# Fitting a helical minibinder to a tail fiber assembly protein

The binder covers a surface made mostly of loops on a tail fiber assembly protein from Enterobacterales. Valine, isoleucine, leucine and methionine side chains form a hydrophobic patch there, with glutamates and arginines around it. The 63-residue binder meets this surface with two helices.

Target sequence: MRNDKNFTIYVPDEKPYGEVMYLMSEAGEDWYQLQDNYQERTVKLEYEPDGTIIRHSTDVSRLVPVGRSIAEVTSLPDGFEHGEWVFDGQSVRKKVKSHAQHMTDAEAKKQFLTAKATTAIAPLQDALDLDMATKAEKAALLAWKKYRVLLNRVDCTMAPDIDWPAPPK

Starting binder: RREELKKIAKELTEAMQKAYQEFQDRKERGEVTEQETREMLAYLRAGMLILRLIQREIKKLEQ

Predicted starting complex, target first:
Amino acid sequence: MRNDKNFTIYVPDEKPYGEVMYLMSEAGEDWYQLQDNYQERTVKLEYEPDGTIIRHSTDVSRLVPVGRSIAEVTSLPDGFEHGEWVFDGQSVRKKVKSHAQHMTDAEAKKQFLTAKATTAIAPLQDALDLDMATKAEKAALLAWKKYRVLLNRVDCTMAPDIDWPAPPK
Amino acid sequence: RREELKKIAKELTEAMQKAYQEFQDRKERGEVTEQETREMLAYLRAGMLILRLIQREIKKLEQ
Repeated sequence: MRNDKNFTIYVPDEKPYGEVMYLMSEAGEDWYQLQDNYQERTVKLEYEPDGTIIRHSTDVSRLVPVGRSIAEVTSLPDGFEHGEWVFDGQSVRKKVKSHAQHMTDAEAKKQFLTAKATTAIAPLQDALDLDMATKAEKAALLAWKKYRVLLNRVDCTMAPDIDWPAPPK
Repeated sequence: RREELKKIAKELTEAMQKAYQEFQDRKERGEVTEQETREMLAYLRAGMLILRLIQREIKKLEQ
């Protein structure tokens, strides 16, 4: 099972593979030549320096490891998703997020949900302002406004242990 | 045409090498953010995929 690390760009004296960007592993092996050494039926992983797996393919030629690494494994774990799993040099393991990463993810979710609430509120508020709101629209407006107030109170420093308010409906 | 494809591949490769060298010079001066690095790698990946397609077409025309 191969693990070819940290490909960088180089310019060879001879270009046996034509006019392409040539990559060399940290072990000094050419990327295009290395492709022949990978097994046909394995899964090839393209991973970042921190181990985060960002792409996979059974066809190694579909991967482009500039600034990254390539490894092969027999299969992927159940529930595999790019960005959420790492290659540790031997195995594919679920990524352990830092507290800072959890806070960043929580802030993104808070912003996304707040924007959705604002979008839902706008036409309901217009209907109320024009004295055209139905009973159902007035109730929906109140529910969405309450939801947005609760979202604003979410403390993202408590990630990942956040009790997200439920949206209306 | 095979010869036009070779010219395009050469021009694209040279442009990518120049862009990468300029990026590396900035990186040595500490002038590159993580986002700029991701953007450069995405650019290089896109160019390398295009070059792979061009080289495949050149090989077909050599038969």

All structures and binding effects here come from computation, not measurement. Each candidate is built on the working design, meaning the best one so far, and compared with it. Substitutions are always in the binder.

## Helix 1 beside the target's Glu19 loop

As long as Ala9Ser and Thr13Val are included, the binder is predicted to outbind the starting design. Position 9 only grazes target Glu19 with either side chain. Thr13 skims target Glu19, Val20 and Met21, whereas valine settles against Glu19 and Val20. Trading a hydroxyl for a methyl plausibly suits this greasy spot, though this candidate alone cannot separate the substitutions. Both enter the working design.

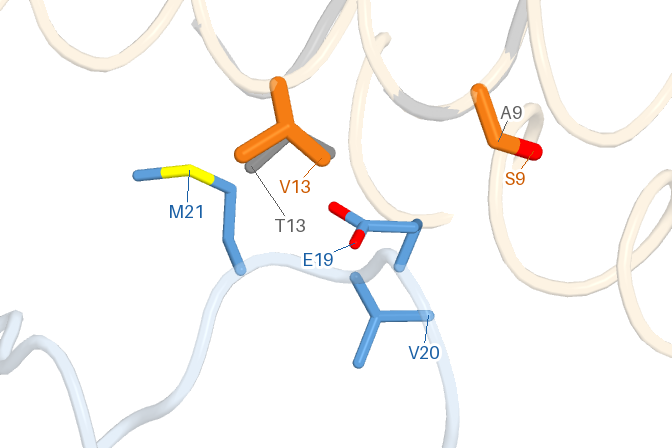
Thr13Val and Ala9Ser beside target Glu19, Val20 and Met21, with old side chains gray, new ones orange and target residues blue. Throughout, dashed lines are the polar contacts of just the one model drawn; only those that persist from model to model count as bonds in the text.

## Both helices along the hydrophobic patch and its edges

If the binder undergoes Arg45Trp and Leu51Tyr, its complex is expected to form far less readily. Binder Arg45 lies against target Arg55 and Val64, and binder Leu51 against target Val20. The candidate cannot be placed reliably on the target, so there are no new contacts to interpret. The rings may simply be too bulky.

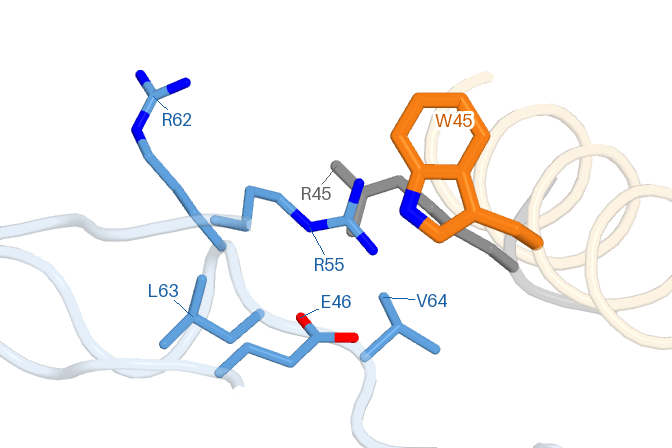
Arg45Trp near target Glu46, Arg55 and Val64.

Relative to the working design, the candidate with Met16Gln and Leu44Thr is predicted to bind worse. Gln16 keeps methionine's contact with target Met21, but Thr44 reaches only target Val66, where leucine also spans to Ile9. Binder Lys10 leaves target Glu19, although binder Val13 and Gln55 gain contacts. Both substitutions put polar groups against hydrophobic partners, a likely cost.

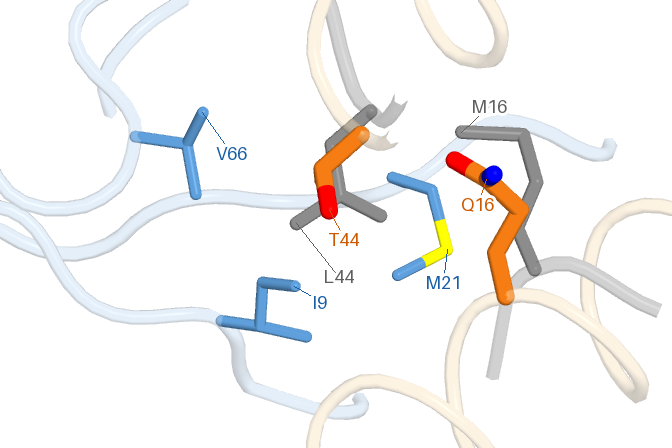
Leu44Thr and Met16Gln with target Ile9, Met21 and Val66.

Ser9Phe with Arg52Thr seems to diminish the modelled affinity. Phe9 reaches target Val20, but the short Thr52 loses arginine's hydrogen bond to the backbone of target Ser61 and finds no lasting partner. Binder Lys10 and Val13 also part from target Glu19, so either substitution could be responsible.

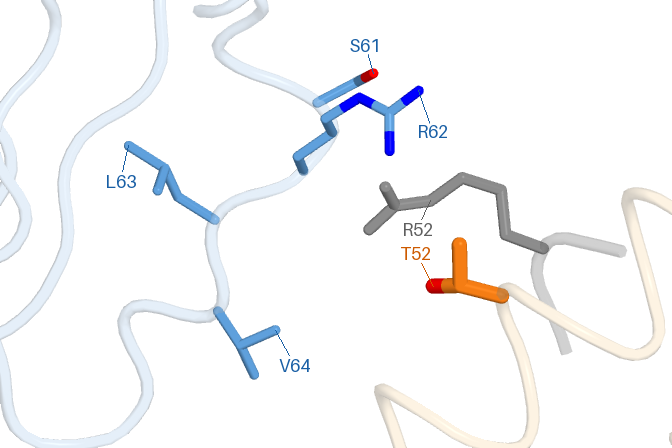
Arg52Thr beside target Ser61, Arg62, Leu63 and Val64.

Binding is next computed for Met16Leu with Gln55His, and the pair hurts it. Leu16 still touches target Met21. His55 preserves glutamine's contacts with target Gly18 and Val20 and its hydrogen bond to the Glu19 backbone, and also leans on Glu19. These contacts do not explain the decline.

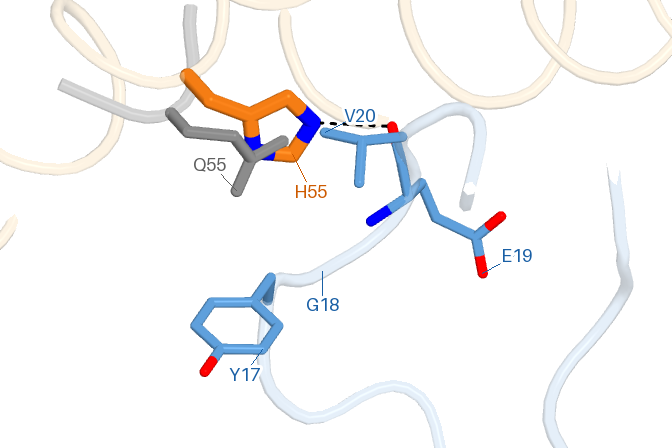
Gln55His beside target Tyr17, Gly18, Glu19 and Val20.

With Leu41Trp and Gln55Arg included, the binder is expected to underperform the working design. Trp41 adds target Gly67 to leucine's contact with Val66, and binder Arg45 shifts toward target Val66 and Arg68. The binder's new Arg55 hydrogen bonds to the backbone of target Tyr17, giving up the Glu19 bond and the fit against Gly18 and Val20. That fit may be worth more than what replaces it.

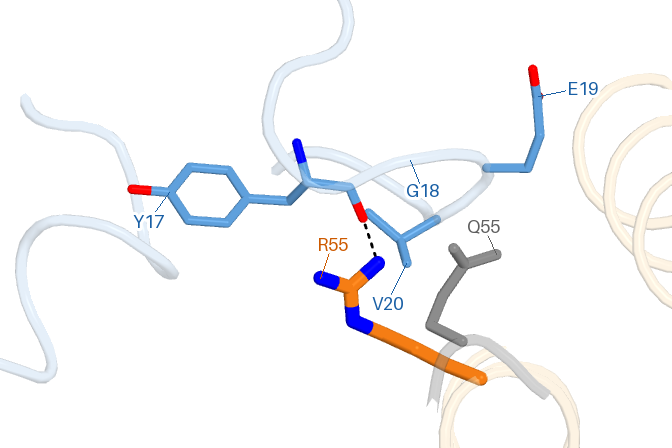
Gln55Arg along the target loop from Tyr17 to Val20.

If the binder takes on Met16Ile and Leu44Tyr, its complex is predicted to form far less readily. Ile16 stays on target Met21, while Tyr44 keeps target Val66 and loses Ile9. New contacts from binder Val13, Leu51 and Gln55 do not make up the difference. Threonine at position 44 loses the same partner, which suggests that leucine's shape matters, although position 16 changes both times too.

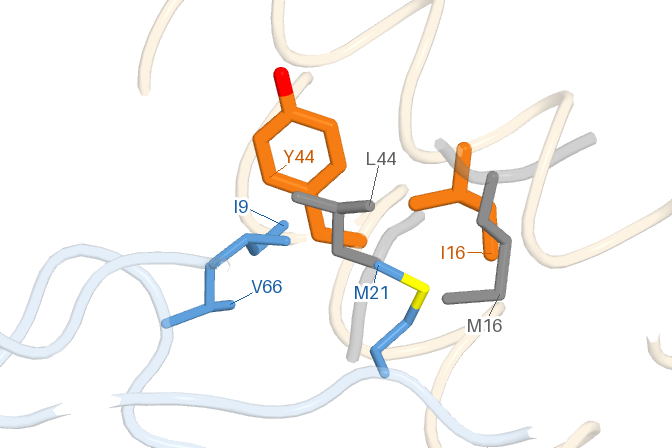
Leu44Tyr and Met16Ile with target Ile9, Met21 and Val66.

## Around target Ile9 and the nearby valines

Compared with the working design, Tyr20Met plus Leu51Phe probably binds far worse, going by the prediction. Met20 lets go of target Ile9, which tyrosine touches. Phe51 adds target Met21 to leucine's contact with Val20, and the target's Glu19 backbone loses its hydrogen bond from binder Gln55 while gaining one from binder Ser9. The larger ring may disturb how the binder sits on this loop.

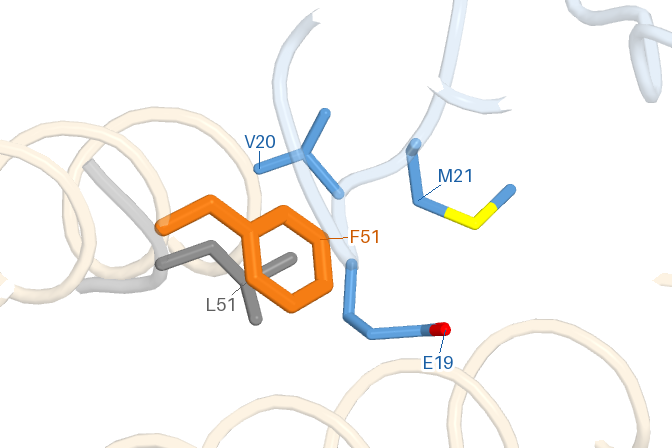
Leu51Phe next to target Glu19, Val20 and Met21.

Tyr20Met with Leu49Phe seems to cut predicted affinity sharply. This time Met20 does reach target Ile9, but Phe49 loses leucine's hold on target Val64, and binder Arg45 comes near the like-charged target Arg68. A poor fit for the ring is plausible, though methionine is common to this setback and the previous one.

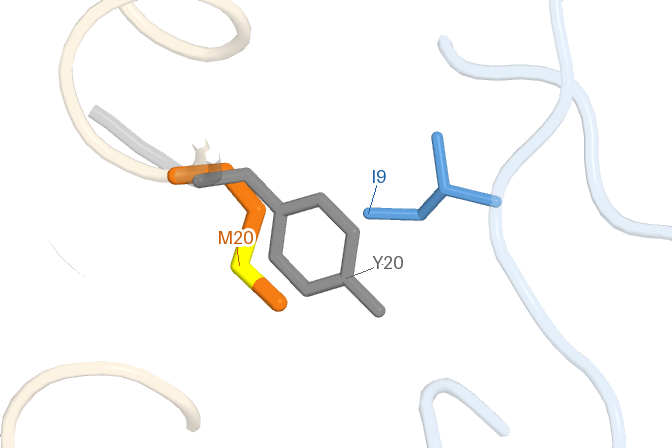
Tyr20Met beside target Ile9.

When Val13Leu and Tyr20Lys are evaluated, they hurt computed binding badly. Leu13 keeps target Glu19 but loses Val20, and Lys20 stays on target Ile9, bringing a charge to a nonpolar partner. Elsewhere, binder Leu44 trades target Ile9 for Met21, while binder Lys10 and Gln17 lose their contacts. The damage may come from this wider rearrangement.

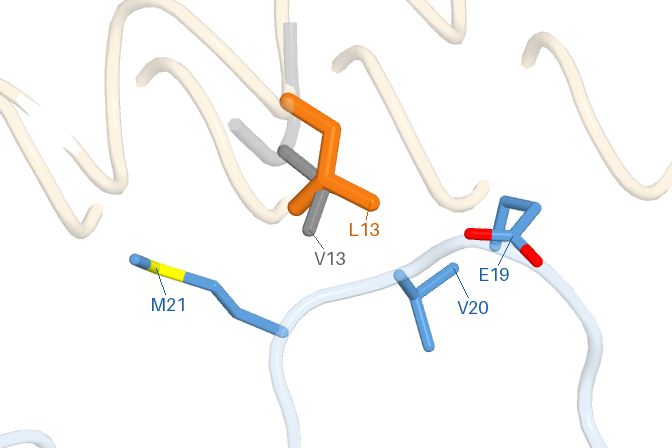
Val13Leu with target Glu19, Val20 and Met21.

As long as it carries Tyr20Asn, the binder is predicted to outbind the working design. Asparagine touches target Ile9 just as tyrosine does, so the contacts offer no clear reason. A compact, neutral polar side chain may be easier to accommodate here. As the only substitution, Tyr20Asn earns the credit and is carried forward.

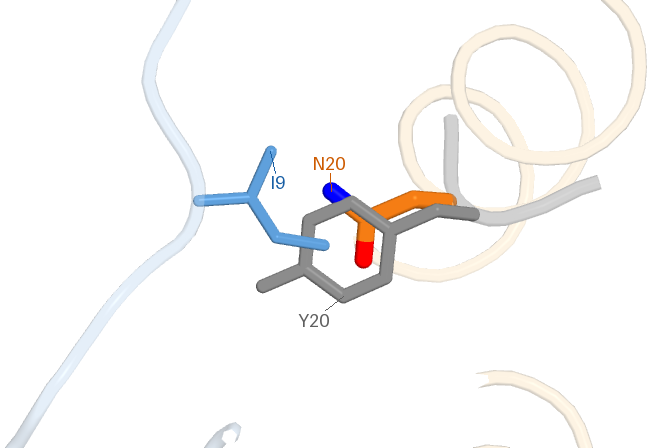
Tyr20Asn beside target Ile9.

If the binder undergoes Leu44Lys, its complex is expected to form far less readily. Lysine still spans target Ile9 and Val66, and binder Arg45 even gains a hydrogen bond to the backbone of target Val64. The likely penalty is stripping water from a charged group between hydrophobic side chains. Touching the same partners does not guarantee suitable chemistry.

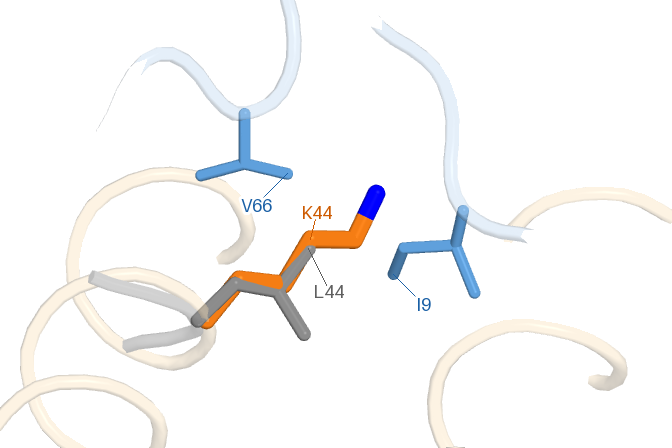
Leu44Lys with target Ile9 and Val66.

Relative to the working design, Asn20Val with Leu49Trp is predicted to bind far worse. The new valine retains target Ile9, but Trp49 leaves target Val64 and merely brushes Arg62. Phenylalanine at position 49 also loses Val64, hinting that aromatic rings fit poorly there. Giving up the favorable asparagine may contribute as well.

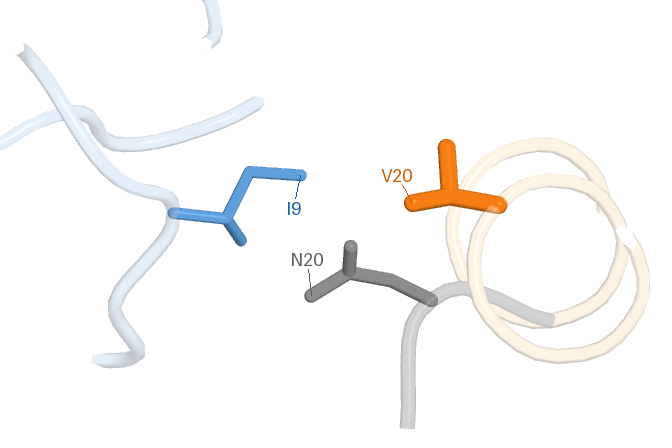
Asn20Val beside target Ile9.

## Helix 2 and the charged rim

Leu41His seems to diminish the computed affinity. Leucine rests on the side chain of target Val66, whereas histidine meets Gly67 instead. A polar ring against glycine probably buries less hydrophobic surface.

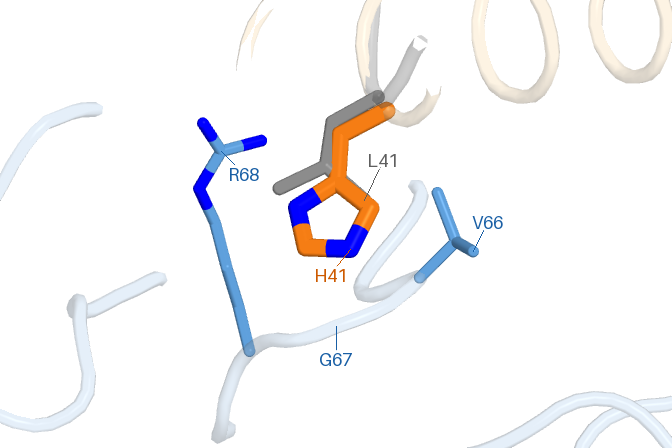
Leu41His near target Val66, Gly67 and Arg68.

Evaluated together, Arg45Glu and Leu49Arg neither help nor hurt predicted binding. Both positions keep touching target Val64. Glu45 replaces an awkward approach to target Arg55 with salt bridges to Arg55 and Arg68, but sits near the negative Glu46. Arg49 hydrogen bonds to the backbone of target Arg62 while bringing its own positive charge near target Arg55. Gains and repulsions may cancel, and the pair is not kept.

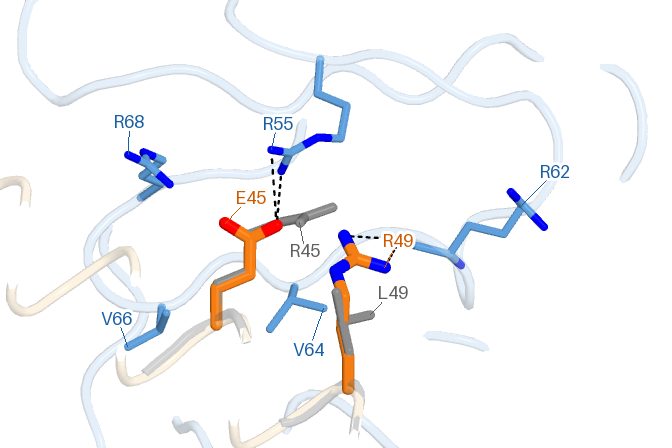
Arg45Glu and Leu49Arg among target Arg55, Arg62, Val64 and Arg68.

With Gln17Leu and Arg45Glu included, the binder is expected to track the working design closely. Leu17 adds target Val11 to glutamine's contact with Met21. Glu45 makes the same salt bridges as before, again near target Glu46. Salt bridges at a rim often earn little because water competes for the charges, which may apply here. The working design stays unchanged.

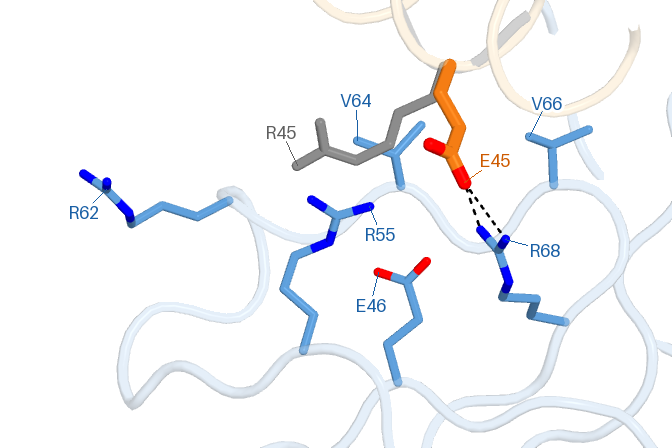
Arg45Glu among target Glu46, Arg55, Val64 and Arg68.

## Helix 1 against target Glu19, Met21 and Val11

If the binder undergoes the reversion Ser9Ala, its complex is predicted to form about as readily. Either residue makes only glancing contact with target Glu19. This points to Thr13Val as the likely source of the first candidate's gain. Serine stays in the working design.

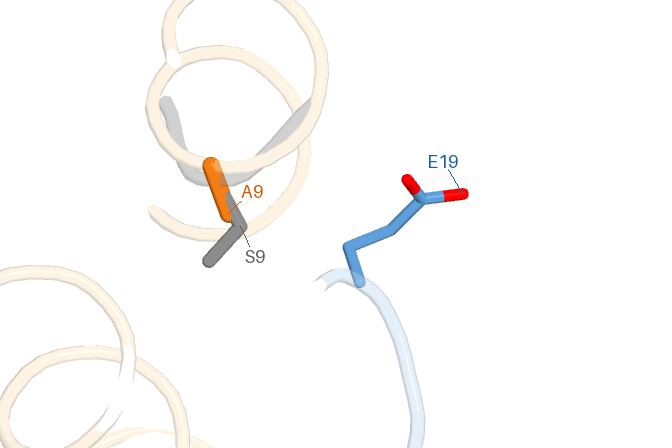
Ser9Ala beside target Glu19.

Relative to the working design, Gln17Leu with Met40Phe is predicted to bind better. Leu17 again reaches target Val11 as well as Met21, extending the hydrophobic contact. Position 40 has no persistent target partner as either methionine or phenylalanine, so any effect there may be indirect. Since Leu17 brings no net gain alongside Glu45 and neither substitution is tried alone, the credit belongs to the pair. Both are kept.

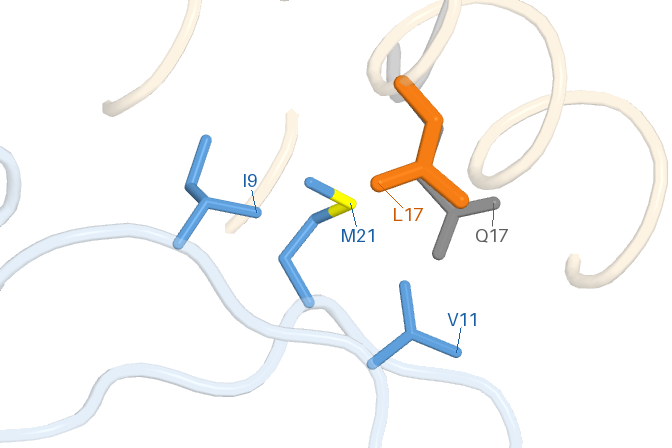
Gln17Leu with target Ile9, Val11 and Met21.

## The interface as a whole

That last candidate is the best overall. It carries Ala9Ser, Thr13Val, Gln17Leu, Tyr20Asn and Met40Phe, has a confidently modelled interface, and is predicted to bind far better than the start.

Final binder: RREELKKISKELVEAMLKANQEFQDRKERGEVTEQETREFLAYLRAGMLILRLIQREIKKLEQ

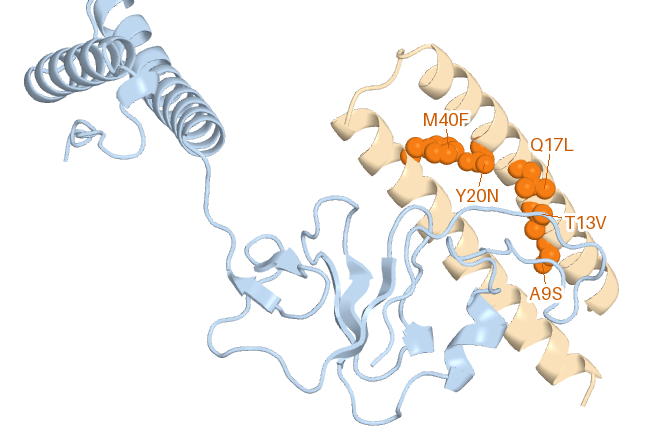
The final complex, with the target pale blue, the binder pale orange and side chains that differ from the start as orange spheres.

The predictions favor moderately sized nonpolar side chains over the hydrophobic patch. On helix 1, Val13, Met16 and Leu17 together cover target Val11, Val20 and Met21. On helix 2, Leu44 bridges target Ile9 and Val66, Leu49 meets target Val64, and Leu51 meets target Val20. Binder Met48, never varied, lies among target Met21, Leu23, Val64 and Val66. Leucine is also preferred to histidine at binder position 41, although it ends up against target Gly67 and Arg68.

At the edges, the favored binder has a compact Asn20 by target Ile9, while Arg52 and Gln55 hydrogen bond to the target backbone at Ser61 and Glu19, respectively. Its unchanged Arg38 forms a salt bridge with target Glu48. Binder position 9 accepts alanine or serine, and position 45 appears to tolerate either charge.

The clearest thing to avoid is lysine at binder position 44. The predictions also argue against aromatic rings at positions 44, 45, 49 and 51, and against replacing Met16, Arg52 or Gln55, though that evidence comes only from paired substitutions.